The binder covered a largely helical surface on a Co-chaperone DjlA N-terminal domain-containing protein from Bacteroidota, where aromatic and aliphatic side chains lie among polar and charged ones. It was an 89-residue minibinder that met this surface with its first and fourth helices. The binding effects described here, like the structures behind them, were computed rather than measured.

Target sequence: MEISSNHLYQNLGKLFFAVAAADNVVRDEEFNALSNLIVSHWRDLDDVKDDFGTDASYQIEIVFEWLKEQFLDAETCFQQFVDFKSDHESLFNSKINRTIWRTVLTIADSFHGTNKDERAMLDKIKQILH

Starting binder sequence: MSEKEREEREEMLSKFLLGLSKYKRALSELLKKVDSEKIKKDIEDLLFRIEEYKKELEENPEEYLKNIDKVQEVVLELFLQMKKLERLV

Predicted starting complex, target first:
């Protein structure tokens, strides 16, 4: 089974959903605005042509929104991302890792203060992206 | 697996089955709009895959409750294939 760039971006949707959902007080109307902010970090990668013909921002967006509709918990989605990264480390170059971290910080800044659960998840992400 | 964990997984499986039914309906409506025989065949193939997987889940719930994360991944993949076809039409 071959893994493509689309699988990377789809698993980034899982990660960004996990960060956003870690604070259970986030309202549904804020999720739509947050989705736009998240994908904005990835539009520049949409201009990088690959043979698979799929946009990074689009893949992240549709997965993020699908997970919102399923109302899955943050920990499950986070662990799925961790497992994916552990199995596919070569996809995570320094440019990708910096973009991930910037996106995660944007999500964290979108809330009125970072709670303990979100901070703990940010700490784990920092370790994983090292 | 705890009783609480099992109940959560049963709720997840029900939601995934509802999702598959929604995808079938959306694809059936999409099929009415398509002129391309190639895209029409791709839609019909995806409808077949969704129906077969839905039947598999319904007939083998104990197996899939133990592997609910894999069920989620398959349902997400089917959703993503539907979205890809919607962009072509």
């Amino acid at each position: 089974m071959e893994i493509s760039s689309n699988h990377l971006y789809q698993n980034l949707g899982k990660l960004f959903f996990a960060v956003a959902a870690a604070d259970n007080v986030v309202r549904d109307e804020e999720f739509n605005a947050l989705s736009n902010l998240i994908v904005s970090h990835w539009r520049d990668l949409d201009d990088v042509k690959d043979d698979f013909g799929t946009d990074a921002s689009y893949q992240i967006e549709i997965v993020f929104e699908w997970l919102k509709e399923q109302f899955l918990d943050a920990e499950t989605c986070f662990q799925q991302f961790v497992d994916f990264k552990s199995d596919h480390e070569s996809l995570f170059n320094s440019k990708i890792n910096r973009t991930i971290w910037r996106t995660v910080l944007t999500i964290a800044d979108s809330f009125h203060g970072t709670n303990k659960d979100e901070r703990a998840m940010l700490d784990k992400i920092k370790q994983i992206l090292h | 697996m705890s009783e609480k964990e099992r109940e959560e997984r049963e709720e997840m499986l029900s939601k995934f089955l509802l999702g598959l039914s929604k995808y079938k309906r959306a694809l059936s409506e999409l099929l009415k709009k398509v002129d391309s025989e190639k895209i029409k065949k791709d839609i019909e193939d995806l409808l077949f895959r969704i129906e077969e997987y839905k039947k598999e889940l319904e007939e083998n719930p104990e197996e899939y409750l133990k592997n609910i994360d894999k069920v989620q991944e398959v349902v997400l993949e089917l959703f993503l294939q539907m979205k890809k076809l919607e962009r072509l039409v």

At the start, binder Phe16, Gln72, Val75, Leu76 and Phe79 surrounded target Trp66, and binder Tyr23 hydrogen-bonded to it. Binder Leu80 lay against target Gln10, Ile62 and Val63, while binder Glu73 and Arg87 formed salt bridges with target Lys14 and Asp55, respectively. All mutations were in the binder, and each design was built on and compared with the best so far, called the parent.

The first design combined Tyr23Met, Leu76Trp and Phe79Ile and ranked far lower than the starting binder. All three original residues had contacted target Trp66, with Leu76 also reaching Val63. The variant could not be placed reliably on the target. Losing a hydrogen bond while reshaping two packing residues may have spoiled the fit around the tryptophan.

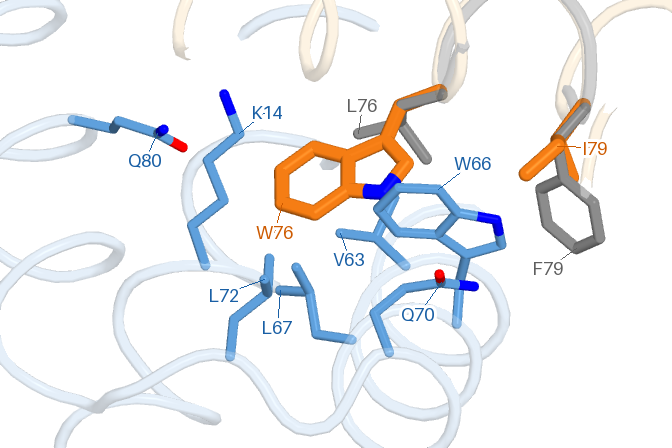
Leu76Trp and Phe79Ile laid onto the parent's pose near target Val63 and Trp66, with old side chains gray, new ones orange and target residues blue. In every panel, a dashed line is a polar contact in that particular model; some don't hold up in repeat predictions, and the text doesn't count them.

Leu76Val alone was predicted to destabilize the complex greatly. Leucine had spanned target Val63 and Trp66, whereas valine reached only Trp66. The binder shifted, gaining a contact with target Ile62 but losing others with Leu72 and Val63. Valine is shorter and branches close to the backbone, so leucine's reach and shape probably helped seat the helix.

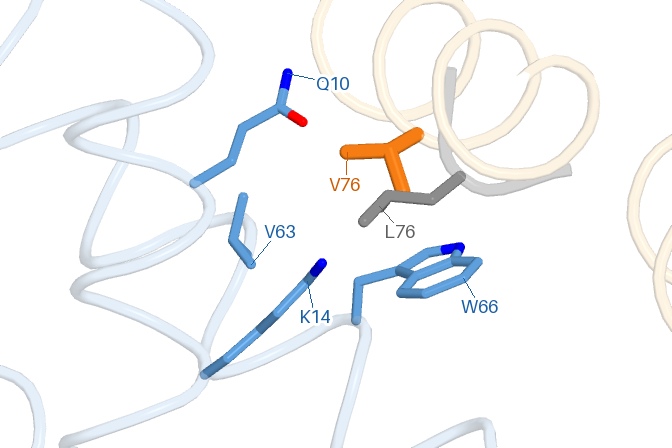
Leu76Val with target Val63 and Trp66.

Glu59Lys left the ranking essentially unchanged, and the parent was kept. Neither side chain at this helix 2 position held a lasting contact with the target, which likely explains why reversing the charge mattered so little.

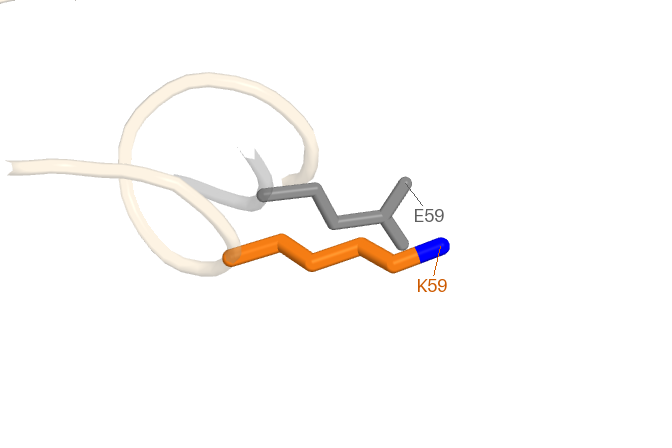
Glu59Lys, with no target residue close enough to draw.

Tyr23Thr with Arg87Val was far inferior by the score. Threonine lost the tyrosine's hydrogen bond to target Trp66. Valine gave up the arginine's salt bridge to target Asp55 and only grazed Tyr58, on which arginine had rested. The pose moved, and a new salt bridge from binder Lys84 to target Asp50 did not make up the difference.

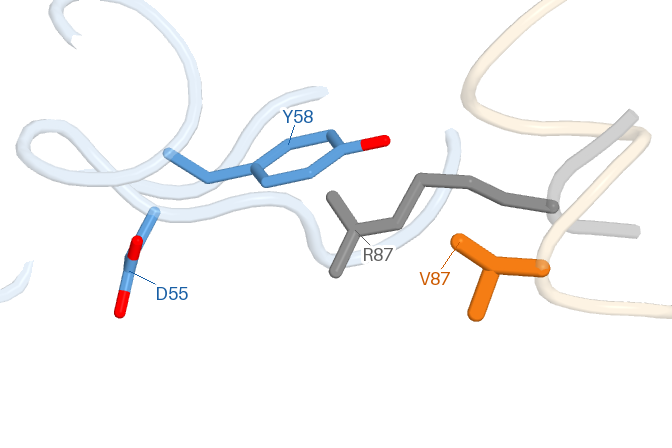
Arg87Val with target Asp55 and Tyr58.

A design carrying Met12Tyr, Asp69Asn and Leu76Ala ranked much lower, and its position on the target was uncertain. Binder Met12 and Asp69 had only brushed the target, while Leu76 had packed against target Val63 and Trp66. Given the valine result, cutting leucine back to alanine was the likeliest cause.

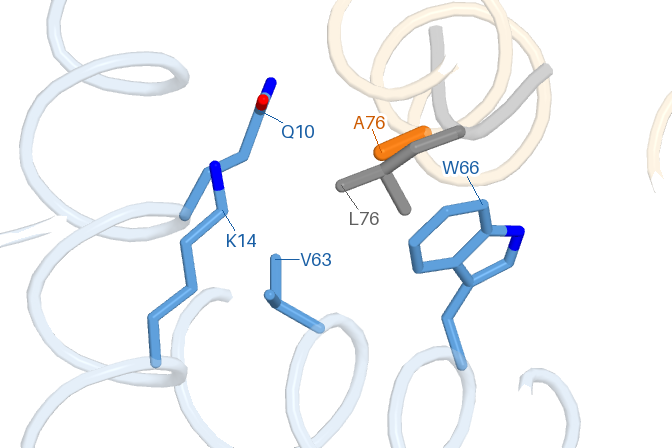
Leu76Ala with target Val63 and Trp66.

Leu76Ala, Phe79Met and Leu80Trp together were computed to be highly unfavorable. No dependable binding arrangement emerged. The original trio had covered target Gln10, Ile62, Val63 and Trp66, and shrinking one side chain while enlarging its neighbor a turn away plausibly broke up that continuous packing face.

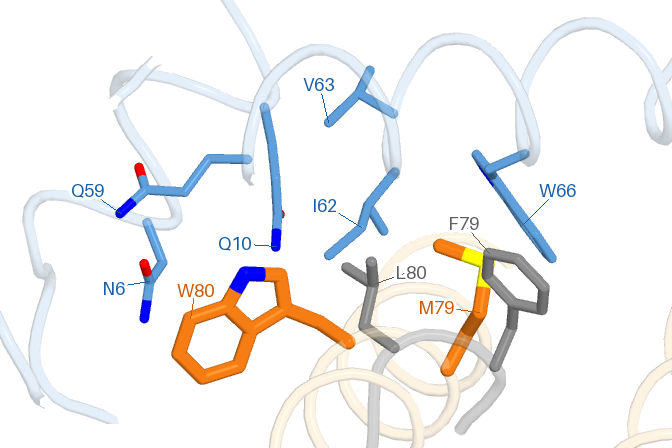
Leu80Trp and Phe79Met near target Gln10, Ile62, Val63 and Trp66.

Asp69His, Lys83His and Arg87Thr produced a design that ranked lower. Both histidines made closer contacts than the residues they replaced: His69 packed on target Thr76, and His83 hydrogen-bonded to target Tyr58 and packed on Ile62. Threonine, however, lost the salt bridge to target Asp55 and most of the contact with Tyr58. The loss of arginine may have outweighed those gains.

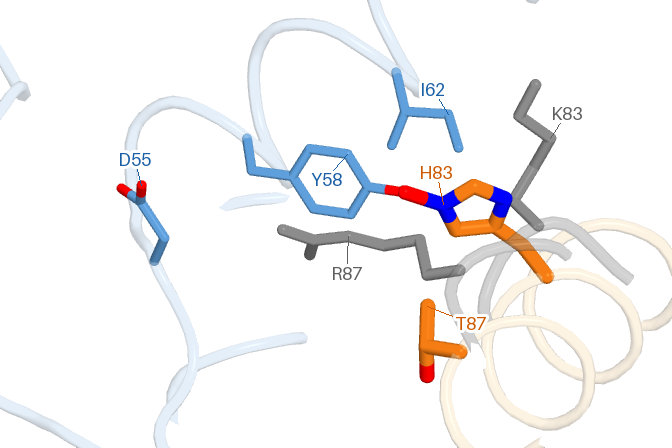
Lys83His and Arg87Thr with target Asp55, Tyr58 and Ile62.

The combination of Tyr23Met, Asp69Gln and Lys83Tyr was predicted to be strongly destabilizing, and its pose was unresolved. Binder Asp69 and Lys83 had been marginal contacts, but methionine could not be expected to reproduce Tyr23's hydrogen bond to target Trp66. That made Tyr23 a suspect, although the bulk of Tyr83 could also have contributed.

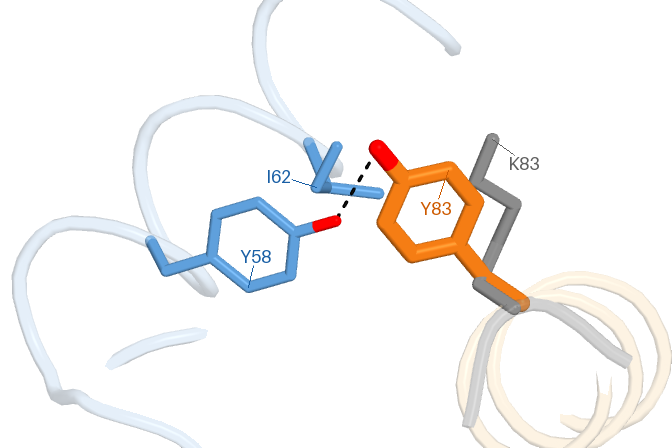
Lys83Tyr with target Tyr58 and Ile62.

Glu77Gln was computed to be favorable and became the new parent. Glutamate had made no persistent contact, whereas glutamine hydrogen-bonded to target Gln10. The two side chains are nearly the same size, but a neutral amide can donate as well as accept hydrogen bonds, which probably suited the target's own amide.

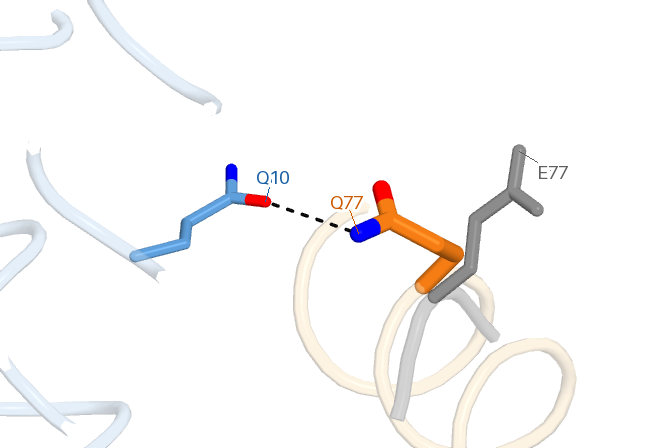
Glu77Gln with target Gln10.

Gln72Ala paired with Lys84Leu ranked below this parent. Binder Gln72 had packed on target Trp66 and Leu72 and hydrogen-bonded to target Gln80; alanine kept only a slight touch on Trp66. At binder position 84, lysine's contact with target Phe52 gave way to leucine's with Tyr58. Removing the well-connected glutamine seemed the larger sacrifice.

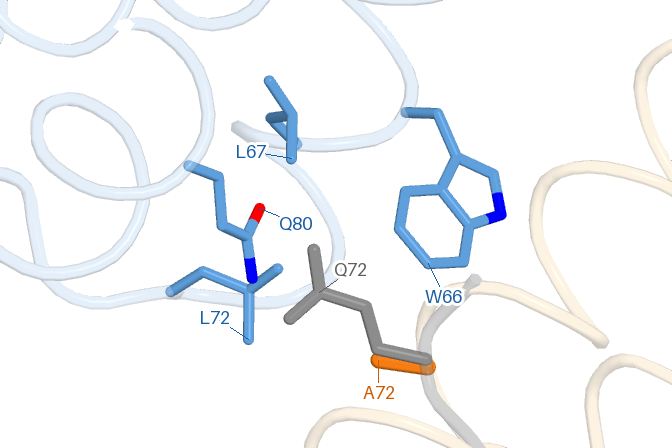
Gln72Ala with target Trp66, Leu72 and Gln80.

Phe79Met with Arg87Val was inferior by the score. Methionine kept phenylalanine's contact with target Trp66 and added Ile62, while valine nearly lost the Tyr58 packing that arginine had supplied. The cost could have come from the shorter side chain at 87, the missing ring at 79, or both.

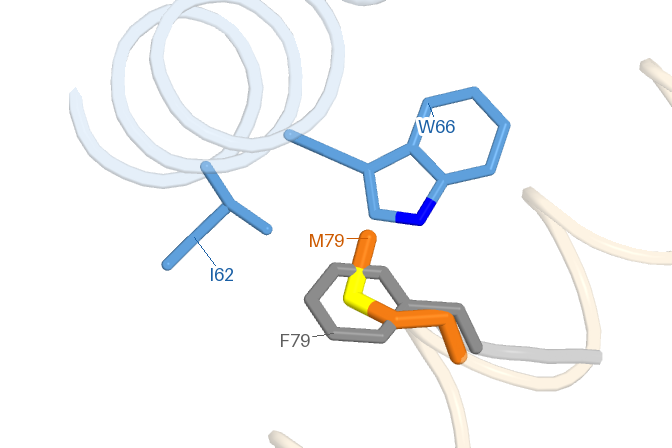
Phe79Met with target Ile62 and Trp66.

Phe79Tyr and Leu80Ile were together predicted to stabilize the complex, and both were carried forward. Tyrosine retained an aromatic ring against target Trp66 and also packed on Ile62. Isoleucine held target Gln10 but lost leucine's contacts with Ile62 and Val63, and binder Phe16 lost one with target Gln70. The contacts alone did not explain the gain.

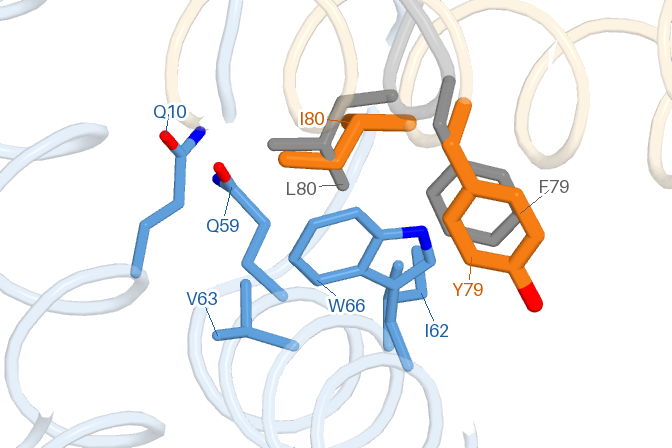
Leu80Ile and Phe79Tyr with target Gln10, Ile62, Val63 and Trp66.

Glu11Asn, Asp69Lys and Tyr79Leu sent the design far lower in the ranking. Asparagine lost a faint contact with target Phe71, and lysine packed on target Gln80, which aspartate had only skimmed. Leucine touched target Ile62 and Trp66 just as tyrosine had, while binder Gln72 left target Leu72. These modest changes did not account for so large a drop, though leucine's lack of a broad ring face may have mattered.

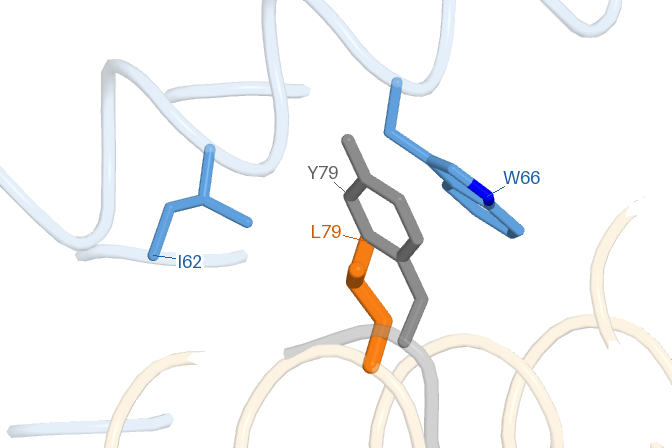
Tyr79Leu with target Ile62 and Trp66.

A design with Glu73Tyr, Gln77Met and Lys84Met was computed to be very unfavorable. Tyrosine gave up the salt bridge to target Lys14 for a glancing contact with His7, and Met77 lost the hydrogen bond to target Gln10. Met84 lay on target Thr54 instead of Phe52. Hydrophobic side chains were apparently poor substitutes along this polar border.

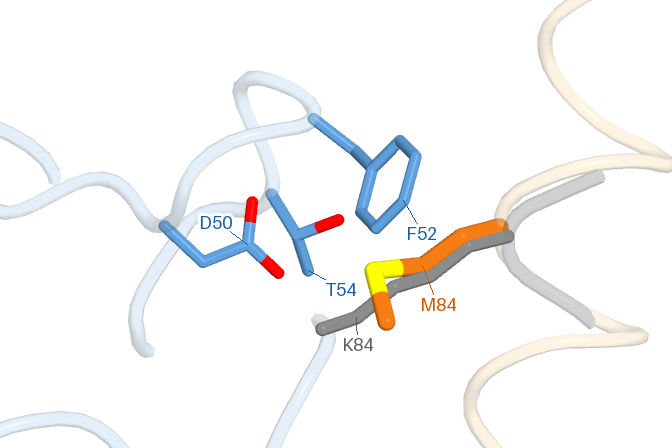
Lys84Met with target Asp50, Phe52 and Thr54.

Ile80Ala with Arg87Ala ranked far below the parent. Isoleucine had packed on target Gln10 and arginine on Tyr58, and the alanines scarcely reached either. Binder Gln72 also lost target Leu72. Methyl groups were presumably too small to fill these places along helix 4.

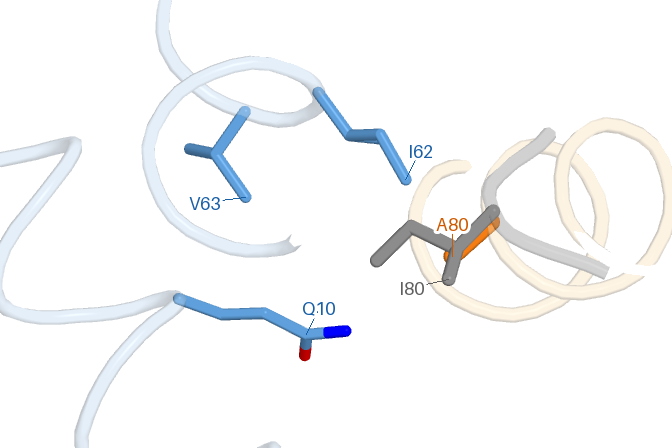
Ile80Ala with target Gln10, Ile62 and Val63.

Met12Val and Phe16Asp were jointly predicted to destabilize the complex. Position 12 merely exchanged a light touch on target Leu72 for one on Phe71. Aspartate lost phenylalanine's packing on target Trp66, and binder Gln72 lost its contacts with target Trp66, Leu72 and Gln80. A small, charged group in place of the ring probably loosened this whole cluster.

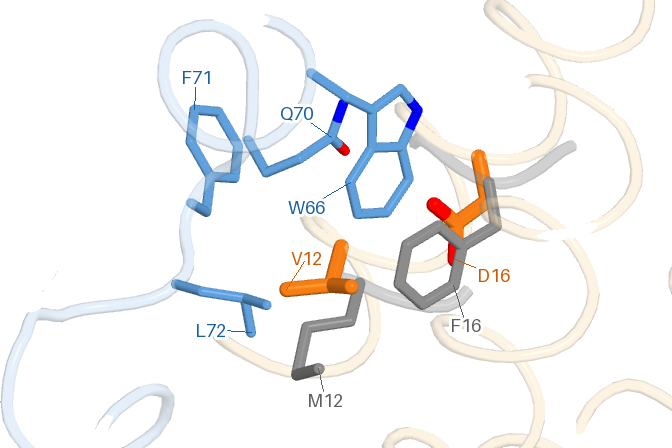
Phe16Asp and Met12Val near target Trp66, Gln70, Phe71 and Leu72.

The design bearing Asp35Ser, Gln72Val and Tyr79Phe was inferior by the score. Binder position 35, in a loop, had no stable contact before or after, and phenylalanine kept tyrosine's packing on target Ile62 and Trp66. Valine preserved the packing on target Trp66 and Leu72 but could not hydrogen-bond to target Gln80. As with alanine at this position, the missing amide was a plausible cause.

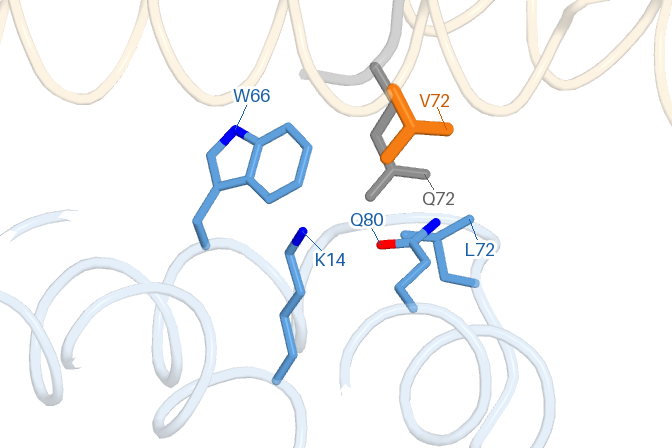
Gln72Val with target Trp66, Leu72 and Gln80.

Lys15Arg, Gln81Lys and Lys84Gln ranked higher and were all kept in the next parent. Arg15 packed on target Phe71, as lysine had. Lys81, replacing a residue with no regular contact, formed a salt bridge with target Asp51 and packed on Phe52. Gln84 kept the Phe52 contact and added packing and a hydrogen bond to target Asp50. Binder Ile80 also gained target Ile62 and Val63, although binder Gln72 lost target Leu72. Long side chains with polar tips likely suited this acidic loop, since they could lie against its phenylalanine while pairing with its aspartates.

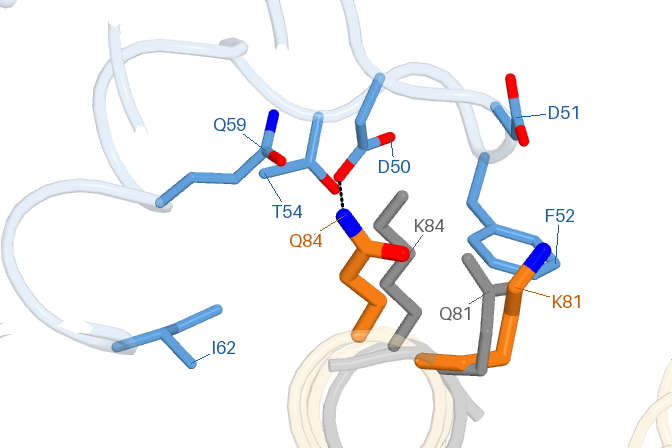
Lys84Gln and Gln81Lys with target Asp50, Asp51 and Phe52.

Phe16Tyr, Ile80Leu and Gln84Ser were computed to be unfavorable as a set. Tyrosine kept target Trp66 and added Gln70, and leucine packed on the same residues as isoleucine. Serine still touched target Phe52 but lost Asp50, and the salt bridge from binder Lys81 to target Asp51 disappeared. A weaker hold on the loop was the most apparent explanation.

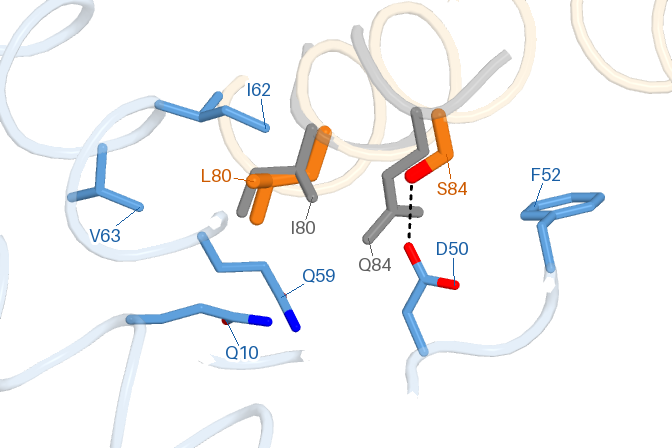
Ile80Leu and Gln84Ser with target Gln10, Asp50, Phe52, Ile62 and Val63.

The best design overall carried Lys15Arg, Glu77Gln, Phe79Tyr, Leu80Ile, Gln81Lys and Lys84Gln. It ranked far higher than the starting binder, and its interface was predicted with confidence.

Final binder sequence: MSEKEREEREEMLSRFLLGLSKYKRALSELLKKVDSEKIKKDIEDLLFRIEEYKKELEENPEEYLKNIDKVQEVVLQLYIKMKQLERLV

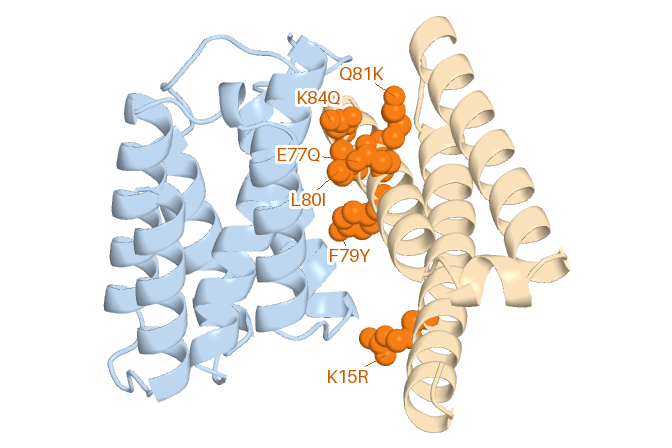
The final complex, with the target pale blue, the binder pale orange and side chains that differ from the start as orange spheres.

The predictions favored a closely fitted hydrophobic center over target Trp66, Val63 and Ile62. On the binder, this meant leucine at 76, aromatic rings at 16 and 79, Val75 beside them, and a sizable aliphatic residue at 80, with Tyr79 and Ile80 the preferred pair. Around that center they favored specific polar partners: binder Tyr23 for target Trp66, binder Gln72 for target Gln80, binder Glu73 for target Lys14 and binder Gln77 for target Gln10. Farther along helix 4, binder Lys81 and Gln84 matched the target's Asp50–Phe52 loop, with binder Leu85 and Leu88 on Phe52 and the long Arg87 on Thr54 and Tyr58.

Designs ranked lower when they replaced binder Leu76 or Tyr23, shortened Arg87, put a charge at 16, or exchanged the polar partners for hydrophobic residues, and additional contacts elsewhere did not rescue them. Among these preferences, only those for Leu76 and Gln77 rested on single mutations; the rest were inferred from combined mutations and modelled contacts.